# A helical minibinder against a putative ArsR family regulator

A tryptophan lies between a hydrophobic surface and an acidic rim on the target, a putative ArsR family transcriptional regulator from Actinomycetes. The starting design, a minibinder of 74 residues, laid its first helix across this site. All structures and outcomes described here came from computer models, and none was checked by experiment.

Target sequence: MEKAERMGPSPVRARPDGRPMSGQRGFVLEHLQRRAEPATIAVLAAELHVHPNTVREHLDALVEAGLAVRERAHSGGRGRPAWTYSAAPDRAEPDPRVREYAGLATALAAHLARTSARPAEDALEAGRAWGRELATERDGDPGSSASSSASPARGRRRVLDLLDELGFDPKADTRATTAALRRCPLLDAARRYPEVVCQVHLGIVRGAMEVFGGDEERTALLPFSEPGACRLRLMTRD

Starting binder sequence: GDEDAQEEESRLIRELLKAFFALVFFLIRRHLRGDDGDDPESEAELEAHKEALREKLRRYEAFQERLREAEAAQ

Co-folded model of the target and the binder:
């Protein structure tokens, strides 16, 4: 008999040192974490729309804190090699404070599973309401929904970007019709009370799709359905 | 019971869940960014989430109290 594989996603990654930092420095770190390849200060400054000197200050602090790594770039011509920066490797052990936040969600999920007449429906609708708010904030245009994409595929990609910001680490196909959610920010709660926690997550997807212009009714979340991931479908019954 | 009471209970639960998950994900996201408490704007946002949650919890508890009182009166 083969050794059973663990089904479902990993917890969110721990910060290496847990030190507090500024909001802008946190945005730089998050940006580094999303990149597939190391980047120079010039590239990062352009992508973040921040002055190169400011980006350098944040990167130096992140390196000193153990949250980023710098390496010399390979130059194809004459001149000094530039430094490139990447996020420090993920650690296996989750931060205790992230675990404690998940514990609060577990206690709430347990209470509502016992006391609500329709806990899955209530969770879905709560998630939908919040997902609409999150997506509206990302559009950035005051008082207008006109910034919604006319393309459903763009809407699906924007939902995946939102889930990445929330810590789900999605890996999608080229057309964004399905994604493996490789991490879960509320993993312990989701294992114990998927009918609440995972329904909140599905609600978030559906609420965001409403704003971003996707087809929210063609979505499904299959919790703990794969080794290393939950499965998110964004185009059911095509 | 009463269809109006069931509908109000569902609404209060949905508002409470939303406020709770918003607070928890705000804390998780702040932690993932490394933004632990040095930014006054981030701390103000945290307090706003806490206040919203306290309000929703207070309303939910008040509803539960009214429900118990109505049952005792029957």
């Amino acid at each position: 008999m083969e050794k059973a594989e663990r089904m479902g996603p990993s917890p969110v990654r721990a910060r290496p040192d847990g030190r507090p930092m500024s909001g802008q420095r946190g945005f730089v770190l998050e940006h580094l974490q999303r990149r597939a390849e190391p980047a120079t200060i010039a590239v990062l400054a352009a992508e973040l729309h921040v002055h190169p000197n400011t980006v350098r200050e944040h990167l130096d602090a992140l390196v000193e804190a153990g949250l980023a790594v710098r390496e010399r770039a390979h130059s194809g011509g004459r001149g000094r090699p530039a430094w490139t920066y990447s996020a420090a490797p993920d650690r296996a052990e989750p931060d205790p404070r992230v675990r404690e936040y998940a514990g609060l969600a577990t206690a709430l999920a347990a209470h509502l599973a016992r006391t609500s007449a329709r806990p899955a429906e209530d969770a879905l609708e709560a998630g939908r309401a919040w997902g609409r708010e999150l997506a509206t904030e990302r559009d950035g245009d005051p008082g207008s929904s006109a910034s919604s994409s006319a393309s459903p595929a763009r809407g699906r990609r924007r939902v995946l970007d939102l889930l990445d910001e929330l810590g789900f680490d999605p890996k999608a196909d080229t057309r964004a019709t399905t994604a493996a959610l490789r991490r879960c920010p509320l993993l312990d709660a989701a294992r114990r009370y998927p009918e609440v926690v995972c329904q909140v997550h599905l609600g978030i997807v559906r609420g965001a799709m409403e704003v971003f212009g996707g087809d929210e009714e063609r979505t499904a979340l299959l919790p703990f359905s794969e080794p290393g991931a939950c499965r998110l479908r964004l185009m059911t019954r095509d | 019971g009463d269809e109006d009471a069931q509908e109000e209970e569902s609404r209060l639960i949905r508002e409470l869940l939303k406020a709770f998950f918003a607070l928890v994900f705000f804390l998780i996201r702040r932690h993932l960014r490394g933004d632990d408490g040095d930014d006054p704007e981030s701390e103000a946002e945290l307090e706003a989430h806490k206040e919203a949650l306290r309000e929703k919890l207070r309303r939910y508890e008040a509803f539960q109290e009214r429900l118990r009182e109505a049952e005792a009166a029957q």

Each variant was made by mutating the running best, initially the starting binder.

## The face of the first helix

Carrying R14Y, F20Y and A22E, the binder formed a far weaker predicted interaction than the running best. Its Arg14 had paired with target Glu121 and Asp122, its Phe20 had rested on target Leu104 and Leu108, and its Ala22 on target Trp130. The variant could not be placed reliably, so lost charge pairing was only one possible cause.

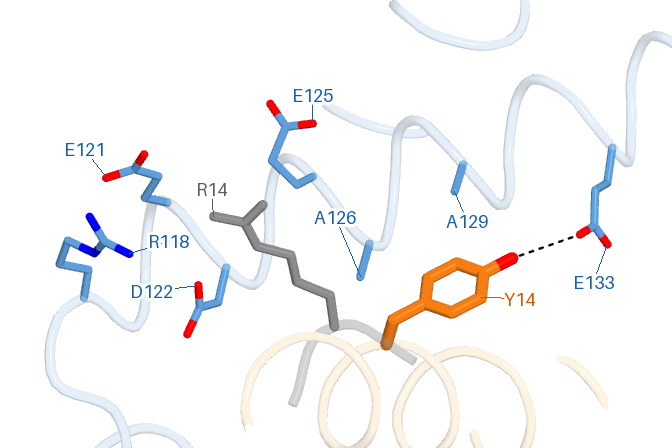
R14Y near target Glu121, Asp122 and Glu125, with the old side chain gray, the new one orange and target residues blue. Only one of the repeated predictions is pictured each time, with dashes for its possible hydrogen bonds; some don't hold up in repeat predictions, and the text doesn't count them.

With L17N, L27R and D36V, the modelled complex seemed far more loosely bound. Binder Leu17 had nestled against target Leu108, Leu112 and Ala126, binder Leu27 had touched target Tyr101, and binder Asp36 had paired with target Arg15 and Arg97. No dependable pose emerged, but polar replacements plausibly suited the hydrophobic surfaces poorly, and valine cannot form salt bridges.

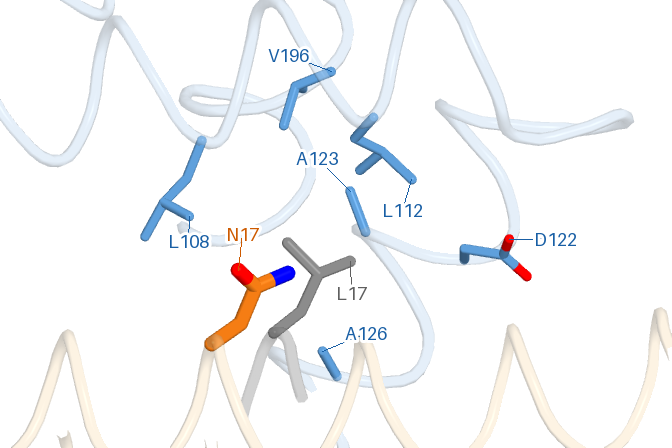
L17N among target Leu108, Leu112, Ala123 and Ala126.

For the K18V, A22K and F25N variant, predicted binding showed a loss relative to the running best. The pose shifted, and the salt bridge to target Glu133 passed from binder position 18 to Lys22. Binder Phe25 had filled a target pocket formed by Trp130, Leu166, Phe168, Pro185, Leu186 and His201. Asparagine reached only the first two, probably leaving it underfilled.

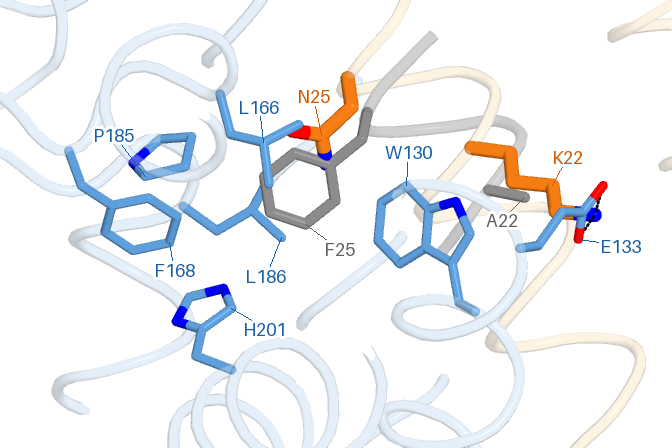
F25N and A22K with target Trp130, Glu133, Leu166 and Phe168.

Carrying F21L, F25L and H31Y, the binder was predicted to hold the target far more weakly than the running best. Binder Phe21 had covered target Leu186 and Val200, and binder His31 had hydrogen-bonded to target Arg15 and Asp95. Removing two central aromatic rings may have hollowed out the interface, but there was no trustworthy pose to confirm this.

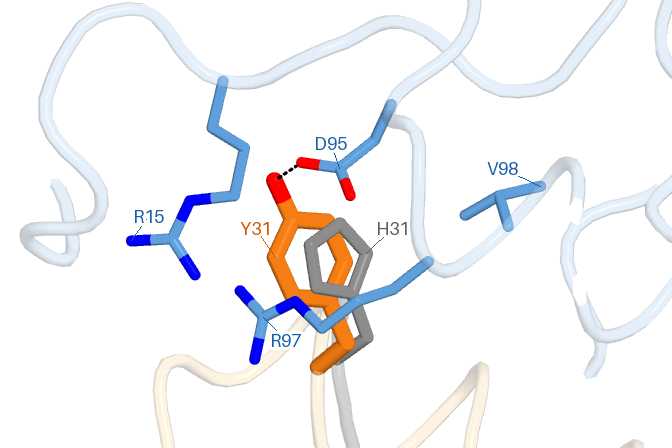
H31Y near target Arg15, Asp95 and Val98.

## The helix ends and the binder loop

With L27V and L32G, the modelled complex seemed more loosely bound. Binder Val27 still met target Tyr101, but glycine gave up the contact between binder Leu32 and target Val12, and the pose moved. Having no side chain and a low preference for helices, glycine may have loosened this end.

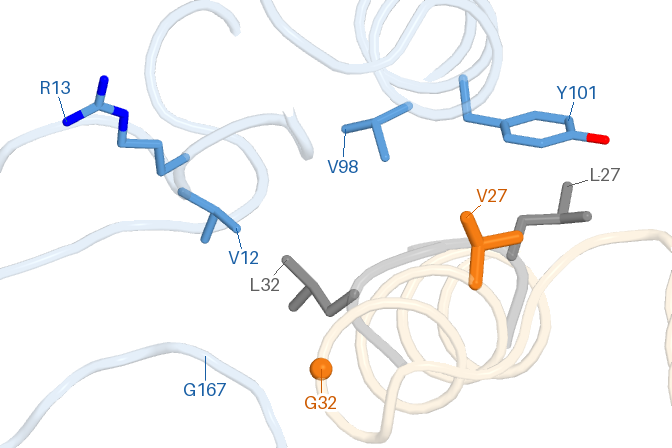
L32G and L27V with target Val12, Val98 and Tyr101.

Computed binding of the S10N, R29H and H31Y variant showed a large loss. Binder His29 gained a hydrogen bond to the backbone of target Glu165, but binder position 10 lost its bond to target Arg118. Binder Tyr31 merely leaned on target Arg15, without the hydrogen bonds histidine had made. The polar losses apparently outweighed the gain.

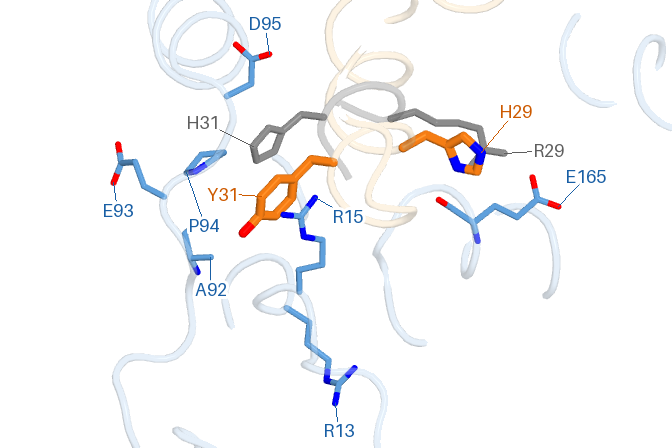
H31Y and R29H with target Arg15, Asp95 and Glu165.

Carrying D36S and Y60D, the binder formed a weaker predicted interaction than the running best. Serine left the binder loop without its salt bridges to target Arg15 and Arg97, and the pose shifted. Binder position 60, on the second helix, only grazed the target before and after, making the lost loop charge the likelier cause.

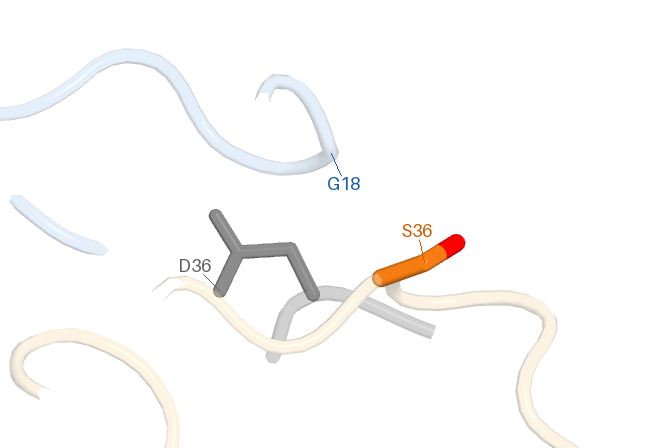
D36S near target Gly18, with the old binder laid onto the new pose.

With E9R and L32M, the modelled complex seemed about as tightly bound. Binder position 9 only brushed target Thr115 with either charge. Binder Met32 kept the contact with target Val12 and added Gly167, apparently an adequate substitute for leucine. The starting design remained the running best.

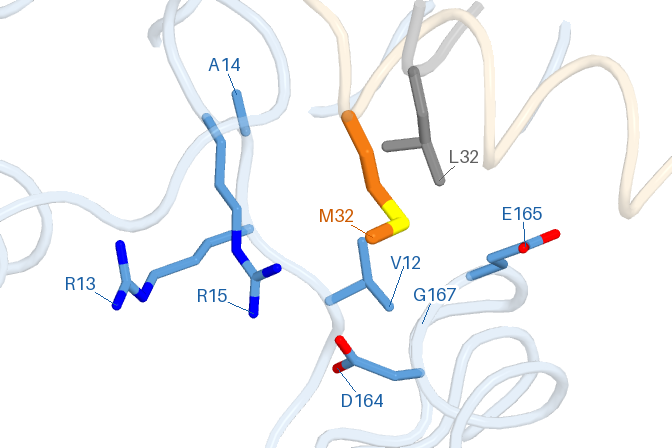
L32M beside target Val12 and Gly167.

For the A22K and H31W variant, predicted binding showed a large gain over the running best. Binder Lys22 stayed against target Trp130 and added a salt bridge to Glu133, this time with binder Lys18 still present. Binder Trp31 gave up histidine's hydrogen bonds but spread over target Val12, Ala14, Arg91, Pro94 and Asp95, forming a backbone hydrogen bond with Arg91. The added charge pair, the broader ring or both could have been responsible. Both mutations were carried forward.

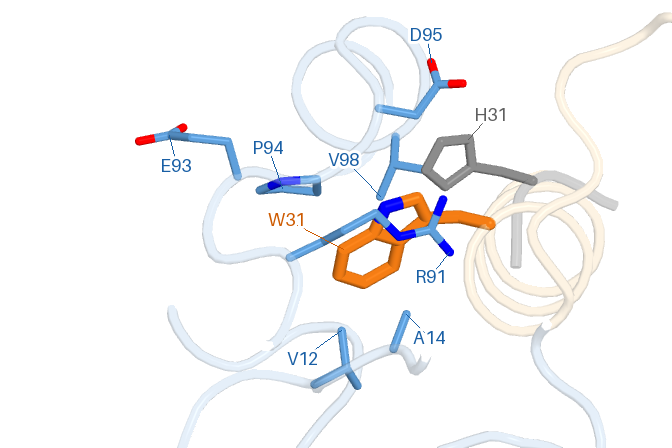
H31W among target Val12, Ala14, Arg91, Pro94 and Asp95.

## The flanks of the hydrophobic surface

Carrying I13V, I28L and Y60G, the binder formed a far weaker predicted interaction than the new running best. Binder Val13 no longer reached target Ser116, while binder Leu28 kept isoleucine's partners, target Val98 and Pro185. In the running best, binder Tyr60 lay against target His111 and hydrogen-bonded to it. Glycine erased that contact and may also have destabilized the second helix.

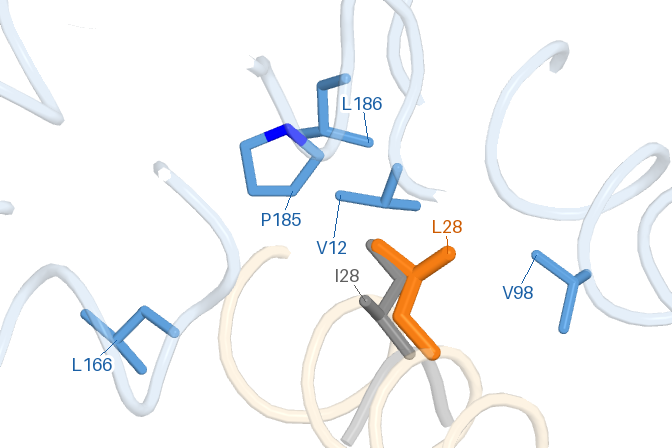
I28L near target Val98 and Pro185.

With F20V, L27V and G37L, the modelled complex seemed more tightly bound. Binder Val20 let go of target Leu104 but kept Ala105 and Leu108, and binder Val27 added target Val98. In the binder loop, Leu37 settled against target Asp95 and Arg97, where glycine had made no lasting contact, and neighboring binder Asp38 paired with that arginine. A better anchored loop may explain the gain, although no mutation was tested alone. All three were carried forward.

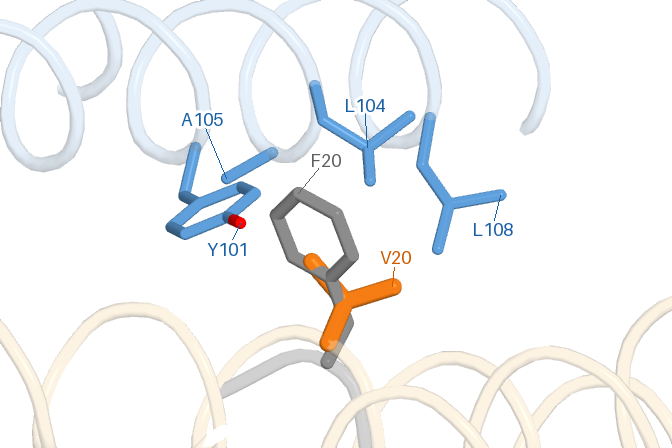
F20V beside target Leu104, Ala105 and Leu108.

Computed binding of the I13Q, R29M and R59A variant was roughly at parity with the running best. Binder Gln13 kept target Leu112 and exchanged contact with Asp122 for a hydrogen bond to Thr115. Binder Met29 retained target Leu166 but lost arginine's salt bridge to Glu165, while binder position 59 stayed off the interface. These changes may have balanced out, and none was kept.

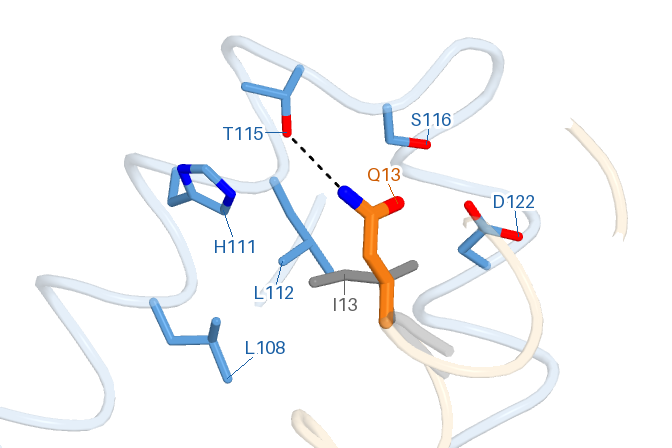
I13Q near target Leu112, Thr115 and Asp122.

## The central pockets and their rims

Carrying L23Q and F25L, the binder was predicted to interact far more weakly than the running best. Binder Gln23 still touched target Tyr101. Binder Leu25, however, retained only target Pro185, losing Trp130, Leu166, Phe168 and Leu186. A branched aliphatic side chain seemed unable to span this pocket as a flat ring had.

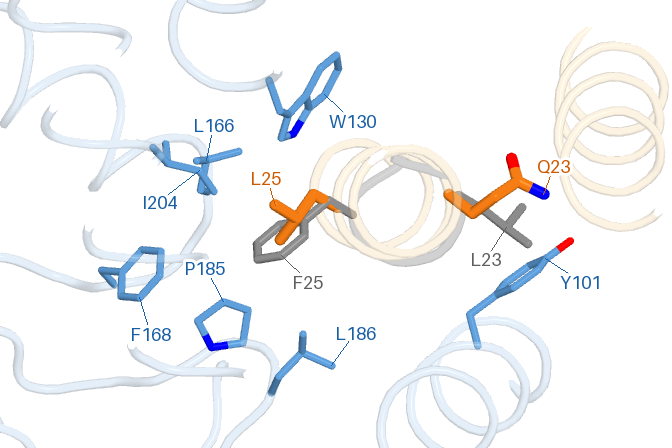
F25L and L23Q with target Tyr101, Trp130, Phe168 and Pro185.

With R14M, L17M and L32T, the modelled complex seemed far more loosely bound. Binder Met14 could not replace the salt bridges to target Glu121 and Asp122. Binder Met17 gained target Ala109 but withdrew from Ala123, Ala126, Val196 and Val200, while binder Thr32 still met target Val12. Hydrophobicity alone apparently made up for neither charge nor shape.

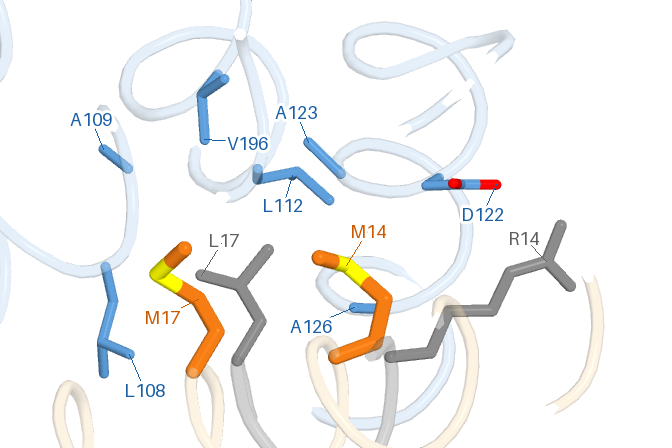
L17M and R14M among target Leu108, Leu112, Asp122 and Ala126.

For the V24A and F25H variant, predicted binding was about level with the running best, which was retained. Binder Ala24 kept target Tyr101 but lost Ala102 and Leu186. Binder His25 lost target Leu166 and Phe168, yet held Trp130, Pro185 and Leu186 and hydrogen-bonded to His201. This suggested that the pocket could accept a polar ring with a bonding partner.

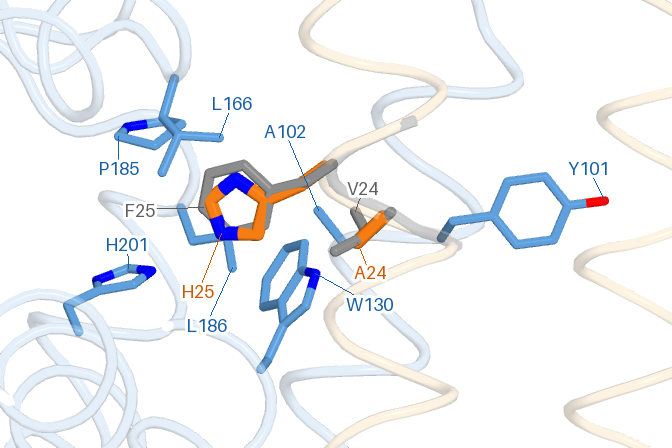
F25H and V24A with target Tyr101, Trp130, Leu186 and His201.

Carrying L16F, F25L and L32Y, the binder formed a far weaker predicted interaction than the running best. Binder Phe16 touched target Leu108 as leucine had, and binder Tyr32 added target Gly167 and a backbone hydrogen bond with Arg15. Binder Leu25 again reached only target Pro185. Every variant containing F25L fared much worse, which implicated the missing ring, although that mutation never appeared alone.

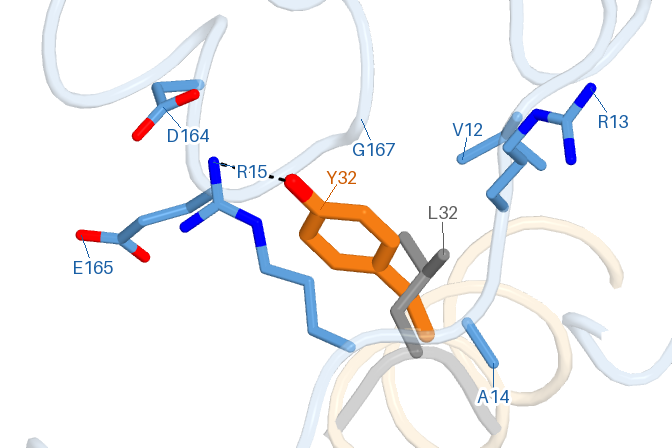
L32Y near target Val12, Arg15 and Gly167.

## The whole interface

The best design carried F20V, A22K, L27V, H31W and G37L. It was predicted to bind far better than the start, with a confidently modelled interface.

Final binder sequence: GDEDAQEEESRLIRELLKAVFKLVFFVIRRWLRGDDLDDPESEAELEAHKEALREKLRRYEAFQERLREAEAAQ

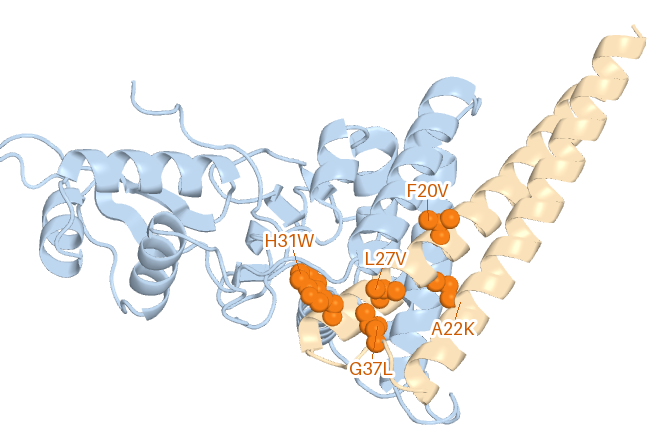
The final complex, with the target pale blue, the binder pale orange and side chains that differ from the start as orange spheres.

The predictions favored a binder helix with a hydrophobic face built on Leu17, Phe21 and a ring at position 25, phenylalanine or possibly histidine, in the pocket beside target Trp130. Valine sufficed at binder positions 20 and 27. Along the acidic rim, they favored positive charge, with binder Arg14 facing target Glu121 and Asp122, and binder Lys18 and Lys22 facing target Glu133.

Toward the target's loops, the preferred binder offered a broad Trp31 and leucine or methionine at position 32, followed by Leu37 and an acidic residue near target Arg97. Binder Tyr60 added support at target His111. Although the mutations were always tested in groups, the predictions argued against leucine or asparagine at binder position 25, tyrosine at 31, glycine at 32 or 60, and replacement of Arg14, Leu17 or Asp36.